Designing a nanobody against an Ellagibacter FKBP-type isomerase

A tyrosine on a loop marks the site, at the rim of a pocket lined with aromatic rings and leucines. It belongs to the target, an FKBP-type peptidyl-prolyl cis-trans isomerase from Ellagibacter, possibly shown here as a single domain. All structures and effects on binding came from computation, not experiment.

Target sequence: MLERGQKVAINYAGWLEDGTEFVNTWLVPDSATITIGASGLLPAFEEQLLPMENGTRRTFSIPCEKAYGAYDPAGVISVAADTFPHASELPIGQYIEFSIPGGKARAKVLAIEDGQVLFDTNHELAGHNLSFEVELVDDGTTTALEAEGSSTGCGCNRLRESLGKCDCDHGHAHH

Starting nanobody: EVQLVESGGGVVQPGGSLRLSCVASRIFFFPHERAWYRQTPGNQRDWLATISVLGSAFYADSVKGRFTVSRDNAKNTVYLQMNSLRPEDTALYYCRDLDGGYWGQGTLVTVSS

Co-folded model of the target and the binder:
């Protein structure tokens, strides 16, 4: 069982419902190092880590309410176009920053119509459930790391190995 | 709590290229939307580019075609590739986390003939 304050190494990948991959740490050489309870992970993601055993993998989904949030139709607002210099040139489909009382806001320009600019203040991933695969690479137990030369082998990640996509140079014994 | 660290600034000749990086702390484990801004003395910060969580990129007209923003979500890093640099691109370049509203400290780019 992983505990608060424990430093661990993980690999993970994440997808939207349509199969779009938004993160995959297996594509880079180093696993991600996190501290349980202190790394700013989504709580629902961290809860899935706690029961994991070293070297295991887990697949799970996080509902949007526990991820980037539900989509809120009230987050679409209308602002007078004369608030903006060159409002007719605002980039529809893009985010801009604008001033509000008390600070600045960011929103996506949806439309420019009848002297109004329609903004979507929702997060891009609002309303998306997230699917993950995670591997607990090292639960924080220090061992004699490379009693063998495993860290000097090919840079293949475990997903590529399982798919037969590793192409290490082959004159070596792998031990 | 959250920290953004820009790097890659420096001195370059006109027509040259630089690549800026912005690394978020690992506390930002899930990707956030990021933007690049720049500021010259006596002026407001100008928006340059935004990159969404999924990698969709948007640019100000002043830099479109010369600058490219990209990201590596596994490293919590966004990049700004700046090509065909001009003396008027001399500025302090800031990264911003749009989800949290945080700014980095900036990295200086000087384009001098």
């Amino acid at each position: 069982m992983l505990e608060r304050g424990q430093k661990v190494a993980i690999n993970y990948a994440g997808w939207l419902e349509d199969g779009t991959e938004f993160v995959n740490t297996w594509l880079v050489p180093d696993s991600a190092t996190i501290t349980i309870g202190a790394s700013g992970l989504l709580p629902a993601f961290e809860e899935q880590l706690l029961p994991m055993e070293n070297g295991t993998r887990r697949t799970f989904s996080i509902p949007c309410e526990k991820a980037y949030g539900a989509y809120d139709p009230a987050g679409v607002i209308s602002v007078a176009a004369d608030t903006f210099p060159h409002a007719s040139e605002l980039p529809i489909g893009q985010y801009i920053e604008f001033s509000i009382p008390g600070g600045k806001a960011r929103a996506k320009v949806l439309a420019i119509e009848d002297g109004q600019v329609l903004f979507d203040t929702n997060h891009e991933l609002a309303g998306h459930n997230l699917s993950f695969e995670v591997e607990l690479v090292d639960d924080g137990t220090t061992t004699a790391l490379e009693a063998e030369g495993s860290s000097t082998g090919c840079g293949c990640n475990r997903l590529r190995e399982s798919l037969g996509k590793c192409d290490c140079d082959h004159g070596h014994a792998h031990h | 709590e959250v920290q953004l660290v820009e790097s890659g600034g420096g001195v370059v000749q006109p027509g040259g290229s630089l690549r800026l990086s912005c690394v978020a702390s690992r506390i930002f484990f899930f990707p956030h939307e990021r933007a690049w801004y720049r500021q010259t003395p006596g002026n407001q910060r100008d928006w340059l580019a935004t990159i969404s969580v999924l990698g969709s990129a948007f640019y100000a007209d002043s830099v479109k075609g010369r600058f490219t923003v990209s990201r590596d979500n596994a490293k919590n890093t966004v990049y700004l590739q700046m090509n065909s640099l001009r003396p008027e691109d001399t500025a302090l370049y800031y990264c911003r986390d749009l989800d949290g509203g945080y700014w980095g400290q900036g990295t200086l780019v000087t384009v001098s003939s």

Numbering is sequential along each chain, not by an antibody scheme. Initially, the binder's CDR1 placed Phe29, Phe30 and Pro31 in the pocket, while CDR2 met the target's Glu124 and Leu125. Every mutation was in the binder, and each variant was compared with the parent sequence, the best design up to that point.

1. L54E+D99S scored far below the parent sequence. In CDR2, Leu54 had rested against the target's Leu16, Phe22, Glu124 and Leu125, and in CDR3, Asp99 had formed a salt bridge with target Arg106. No reliable pose emerged. A carboxylate on a greasy patch and a lost charge pair were both plausible costs.

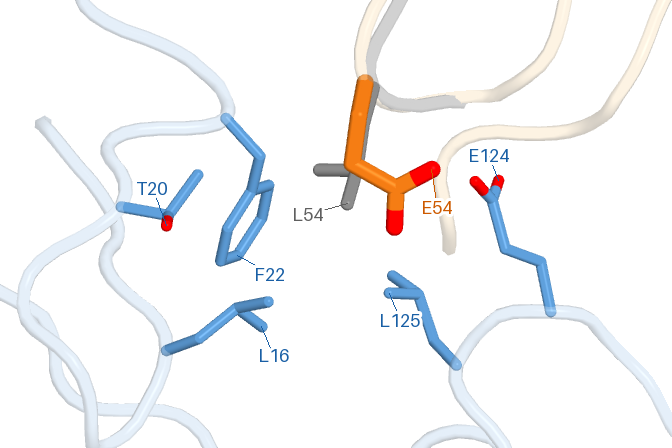
L54E laid onto the parent pose, with the old side chain gray, the new one orange, and target Leu16, Thr20, Phe22, Glu124 and Leu125 blue. Each close-up shows one of several predicted models, with close polar atoms joined by dashes; some don't hold up in repeat predictions, and the text doesn't count them.

2. E33F was expected to reduce affinity. The binder's Glu33, in CDR1, had paired with target Arg106, although it also lay near the like-charged target Glu124. Phenylalanine gave no dependable pose, suggesting that the salt bridge was worth more than relief from the repulsion.

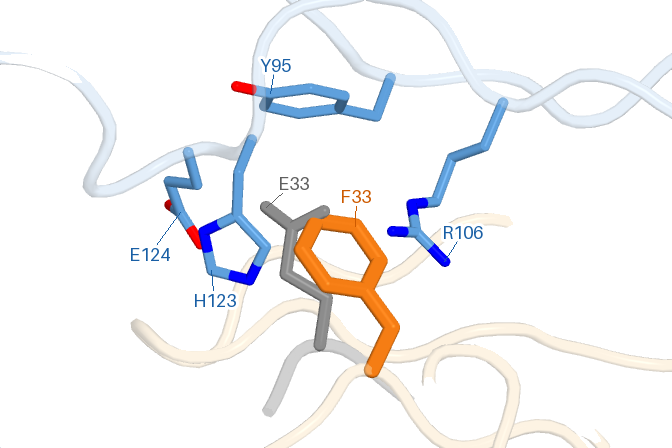
E33F with target Tyr95, Arg106, His123 and Glu124.

3. L54F+L98V was far inferior by the score. Besides placing a ring on the target's Phe22 and Leu125 patch, it shortened CDR3 Leu98, which had touched target Arg106 and bonded to it through the backbone. The complex could not be modelled confidently, and either mutation might have been responsible.

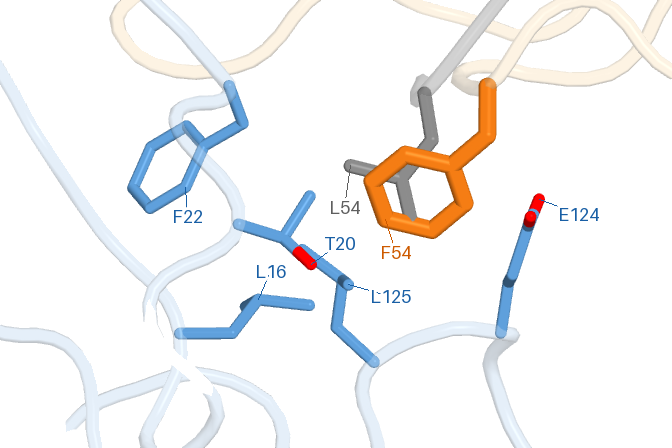
L54F with target Leu16, Thr20, Phe22, Glu124 and Leu125.

4. E33Y+L54W also scored far below the parent sequence. Tyrosine could not keep the salt bridge to target Arg106, and tryptophan may have been too bulky for the leucine's place beside target Phe22. With the pose uncertain and both mutations present, these remained conjectures.

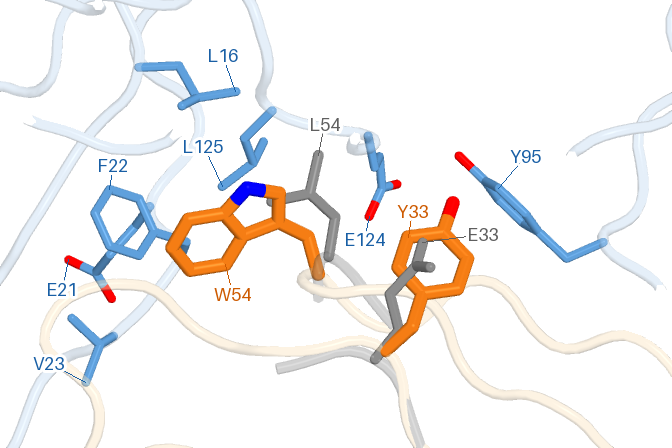
E33Y+L54W laid onto the parent pose, near target Phe22, Tyr95, Glu124 and Leu125.

5. L54I was inferior by the score. Isoleucine matched leucine in size and hydrophobicity, yet the contacts with target Leu16, Phe22, Glu124 and Leu125 gave way to an unreliable pose. Shape probably mattered, since isoleucine branches one carbon nearer the backbone.

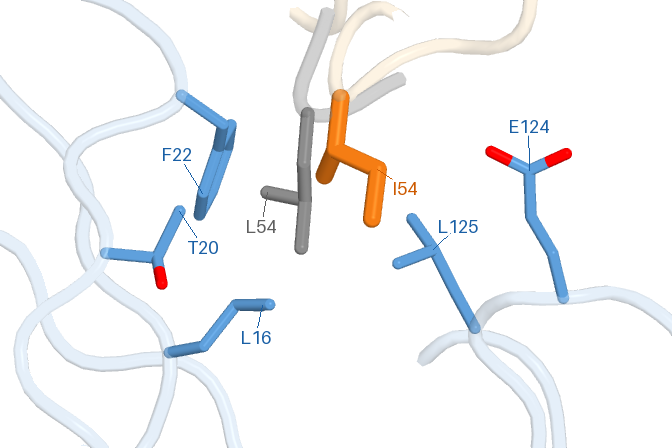
L54I with target Leu16, Thr20, Phe22, Glu124 and Leu125.

6. L54V was expected to reduce affinity sharply, and again no trustworthy pose was found. Valine shares isoleucine's early branch and is shorter, so it presumably reached the target's Phe22 and Leu125 still less well.

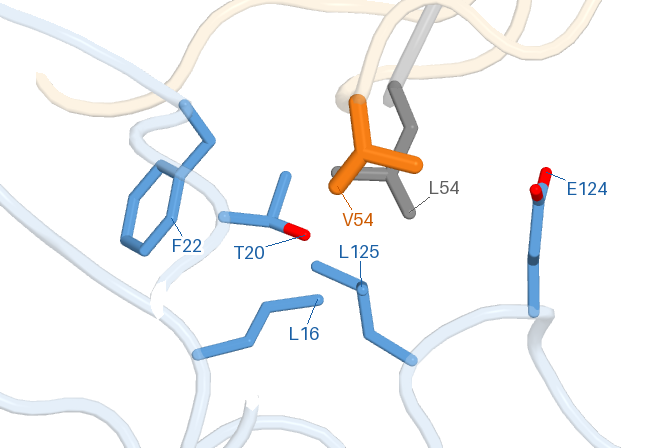
L54V with target Leu16, Thr20, Phe22, Glu124 and Leu125.

7. I27D scored above the parent sequence and was carried forward. In CDR1, Ile27 had only grazed target Ser39, whereas aspartate lay lightly along target Thr33, Ile34, Thr35, Ser39 and Gly40. The binder's Arg26 gained a hydrogen bond to the backbone of target Ser31. This largely polar edge probably suited a small polar residue.

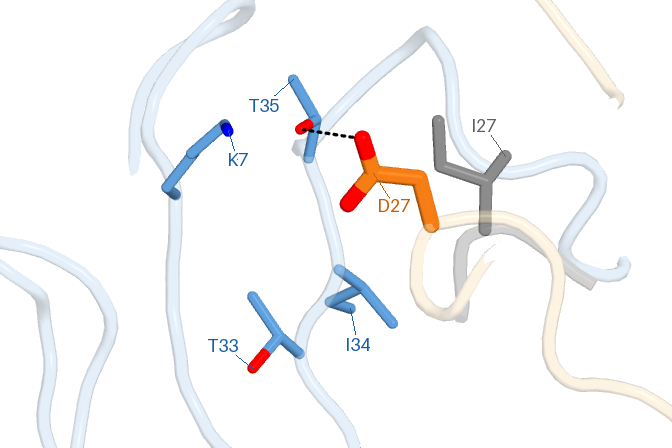
I27D, with the old binder laid onto the new pose, beside target Lys7, Thr33, Ile34 and Thr35.

8. With F30Y, affinity was expected to fall. The binder's Phe30 had nestled among target Tyr12, Leu41, Leu42, Phe45 and Phe132, but the tyrosine variant could not be placed with confidence. The added hydroxyl may have lacked room or a partner in this oily pocket.

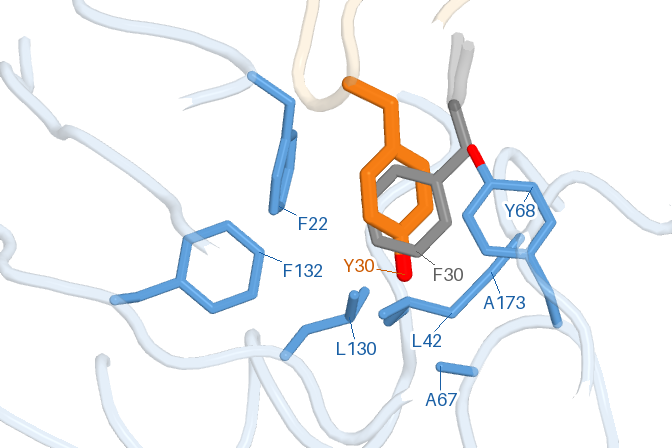
F30Y with target Phe22, Leu42, Tyr68, Leu130 and Phe132.

9. F29Y scored about level with the parent sequence and was not kept. The backbone hydrogen bond to target Tyr12 survived, but the ring's packing on target Ile10, Tyr12, Ala32, Ile34, Leu41 and Phe45 did not. The binder's Arg26 bond and the contact of its Phe30 with target Tyr12 also vanished. That so much could go at little cost hinted that the ring was dispensable.

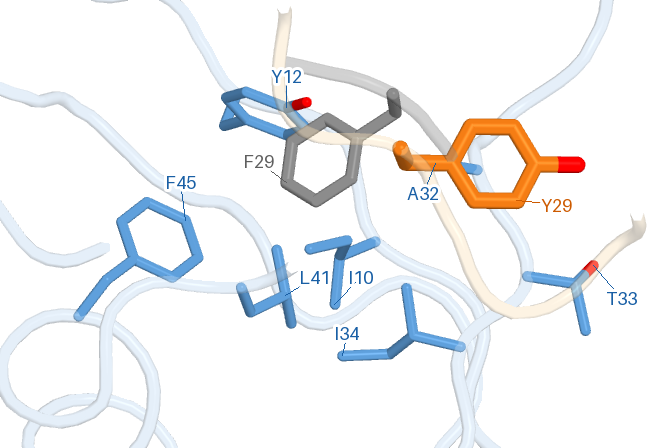
F29Y with target Ile10, Tyr12, Ala32, Ile34, Leu41 and Phe45.

10. F58W was expected to enhance affinity and entered the parent sequence. In CDR2, Phe58 had lain on target Gly93 and Gln94. Tryptophan instead covered target Tyr95, Ile96, Glu97 and Arg106, with a hydrogen bond to Glu97, and the binder's Glu33 no longer sat close to target Glu124. The broad indole, with its NH donor, apparently suited this partly charged strand surface.

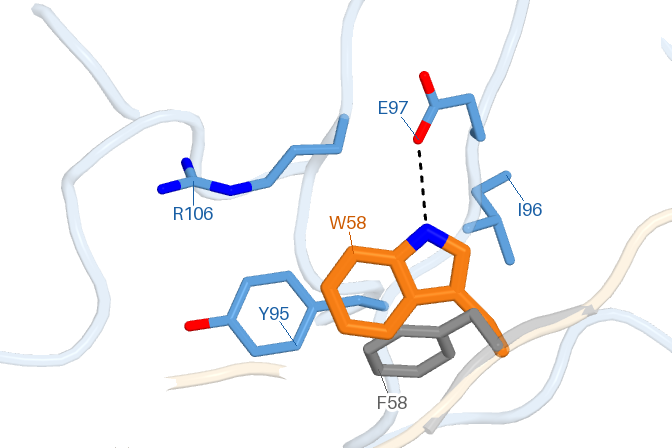
F58W, with the old binder laid onto the new pose, against target Tyr95, Ile96, Glu97 and Arg106.

11. W58Y scored below the parent sequence. Tyrosine gave up the tryptophan's contacts and settled on target Gln94, much as phenylalanine had. The binder's Leu54 lost its backbone bond to target Glu124, and the repulsion at binder Glu33 returned. A single ring seemed insufficient, even with a hydrogen bond donor.

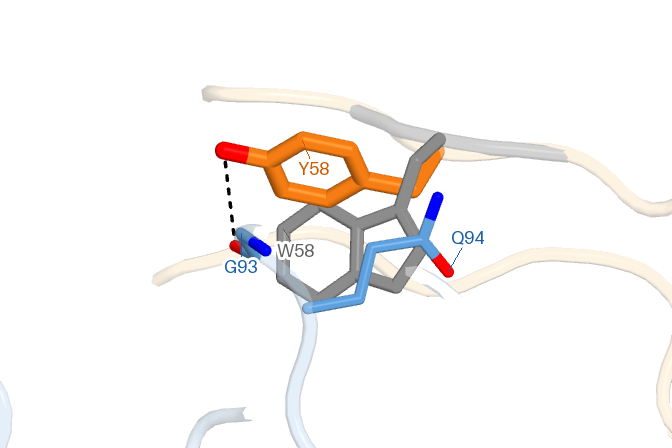
W58Y, with the old binder laid onto the new pose, beside target Gly93 and Gln94.

12. T50L was far inferior by the score. In CDR2, Thr50 had just brushed target Glu97, while leucine pressed on target Arg106. The binder's Trp58 lost its hold on both residues, and its Glu33 again neared target Glu124. New contacts, from binder Tyr37 to Glu97 and from Glu33 to Arg106, did not compensate. The larger side chain probably crowded out the indole.

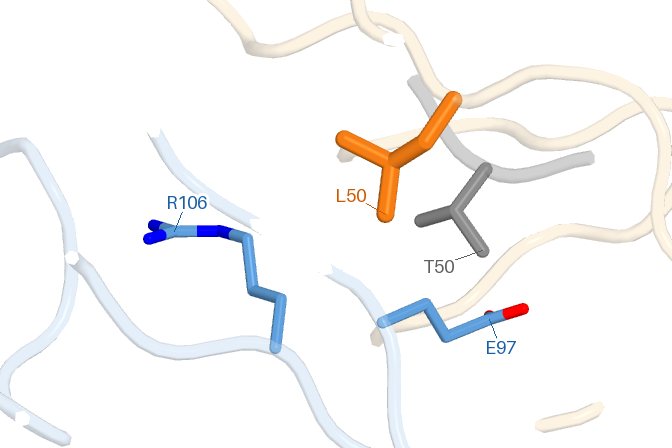
T50L with target Glu97 and Arg106.

13. For P31E, a large reduction in affinity was expected. The binder's Pro31 had packed on target Phe22 and Val23 and made a backbone hydrogen bond to target Tyr68; glutamate merely leaned on Tyr68. The pose shifted, and although CDR1 found some new contacts, binder Phe29 lost target Tyr12's hydrogen bond and Leu41, and binder Phe30 lost target Leu42. Proline's rigid, nonpolar ring likely held the loop in register.

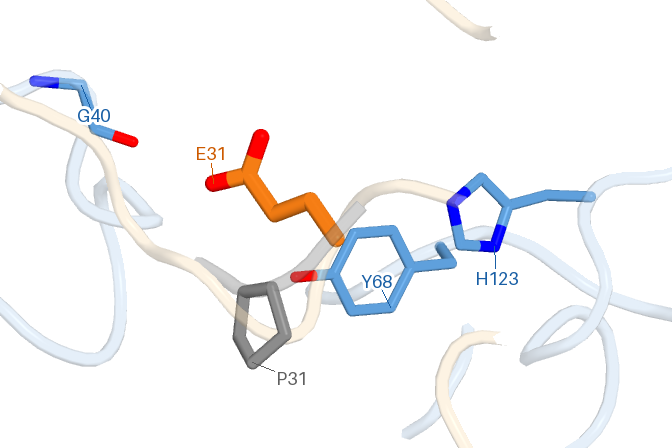
P31E, with the old binder laid onto the new pose, near target Gly40, Tyr68 and His123.

14. F29V+F30I was superior by the score, and both mutations were retained. Val29 kept the backbone bond to target Tyr12 and the packing on Tyr12, Leu41 and Phe45, losing only Phe132. Ile30 kept target Leu42 and Phe132 and traded Leu41 and Phe45 for Tyr68. Nearby, binder Arg26 reached target Ala32, and binder Asp27 touched target Ala38 and bonded to the Thr35 backbone, though binder Trp58 let go of target Glu97. Smaller side chains may have let the loop seat more closely, but neither mutation could be credited alone.

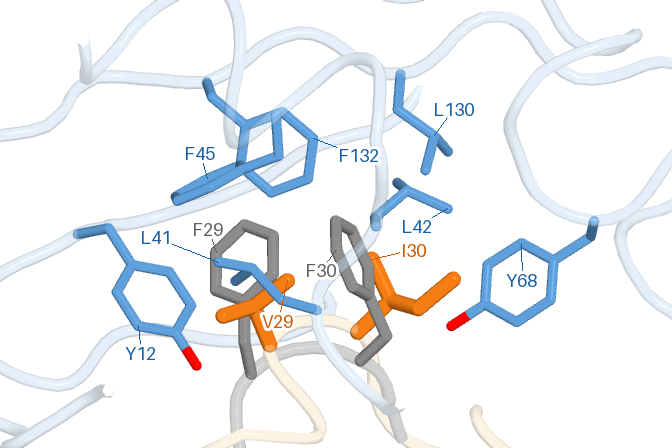
F29V+F30I among target Tyr12, Leu41, Leu42, Phe45, Tyr68 and Phe132.

15. L54I, repeated in this new background, scored below the parent sequence. Leucine had packed on target Glu124 and Leu125 and bonded to Glu124 through its backbone; isoleucine only skimmed target Leu16, Thr20 and Glu124. Hydrogen bonds from binder Val53 to Glu124 and from binder Trp47 to target Glu97 also went. The early branch seemed to unseat CDR2.

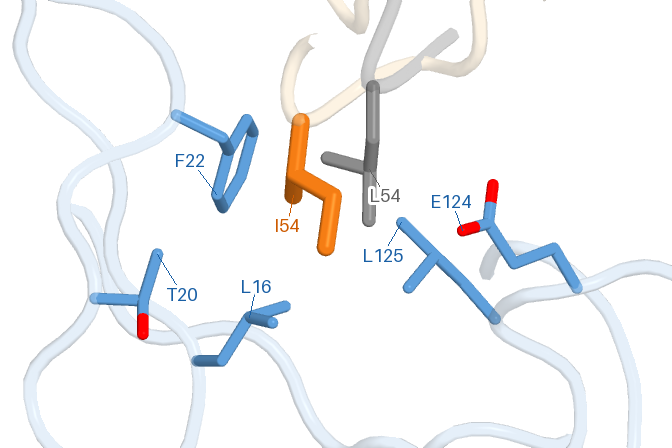
L54I with target Leu16, Thr20, Phe22, Glu124 and Leu125.

16. S52T was expected to enhance affinity and was adopted. Threonine preserved this CDR2 position's hydrogen bond to target Glu124 and added packing on Glu124 and Tyr95. The binder's Ser56 also reached target Tyr95, and its Trp58 regained contact and a hydrogen bond with target Glu97, while its Trp47 lost one. The extra methyl probably filled a small gap without sacrificing the hydroxyl.

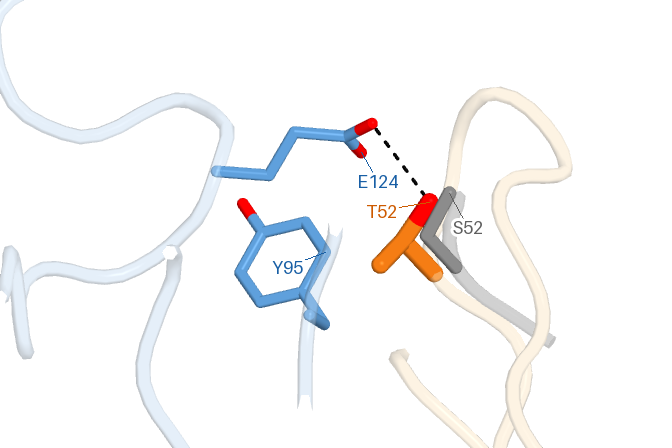
S52T with target Tyr95 and Glu124.

17. L54A scored far below the parent sequence. Leucine had covered target Thr20, Phe22, Glu124 and Leu125, with a backbone bond to Glu124, and alanine left no convincing pose. A lone methyl was presumably too small for the patch.

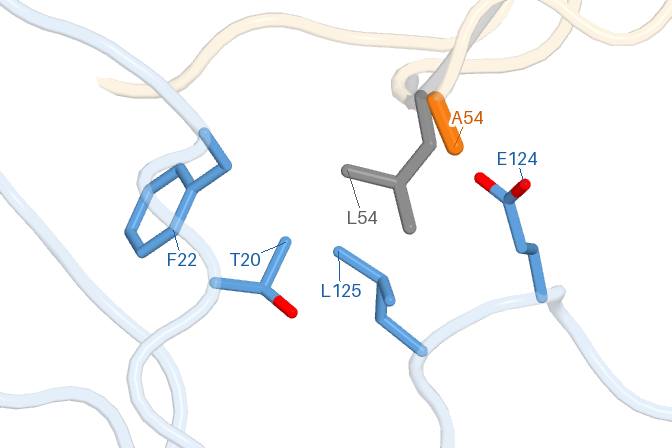
L54A laid onto the parent pose, near target Thr20, Phe22, Glu124 and Leu125.

The best design was variant 16, carrying I27D+F29V+F30I+S52T+F58W. It scored far above the starting nanobody, and its interface was predicted with confidence.

Final sequence: EVQLVESGGGVVQPGGSLRLSCVASRDFVIPHERAWYRQTPGNQRDWLATITVLGSAWYADSVKGRFTVSRDNAKNTVYLQMNSLRPEDTALYYCRDLDGGYWGQGTLVTVSS

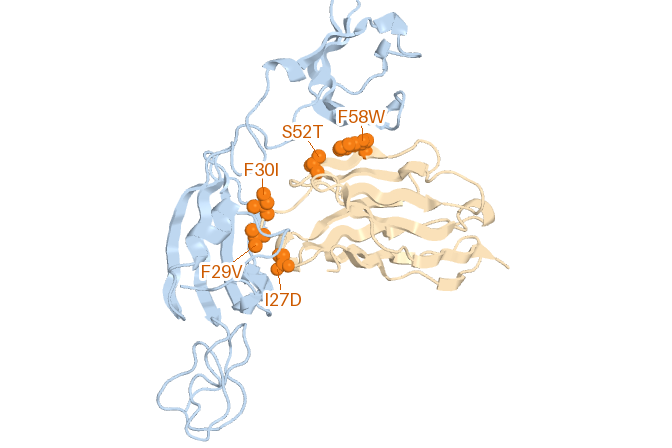
The final complex, with the target pale blue, the binder pale orange, and side chains that differ from the start as orange spheres.

The predictions favored a binder whose CDR1 filled the pocket of target Tyr12, Leu41, Leu42, Phe45 and Phe132 with compact hydrophobic residues. The binder's Val29 and Ile30 served as a pair, followed by Pro31, with backbone bonds to target Tyr12 and Tyr68. At the edge, binder Asp27 suited the backbone of target Thr35, and binder Glu33 supplied a negative charge for target Arg106.

In CDR2, the predictions favored threonine at 52 to bond with target Glu124, leucine at 54 for target Phe22 and Leu125, and tryptophan at 58 across target Tyr95, Ile96, Glu97 and Arg106. Binder position 54 appeared especially particular, as no variant that changed it matched its parent. The other things to avoid in the binder were tyrosine at 30 or 58, glutamate at 31, an aromatic ring in place of Glu33, and leucine's extra bulk at 50.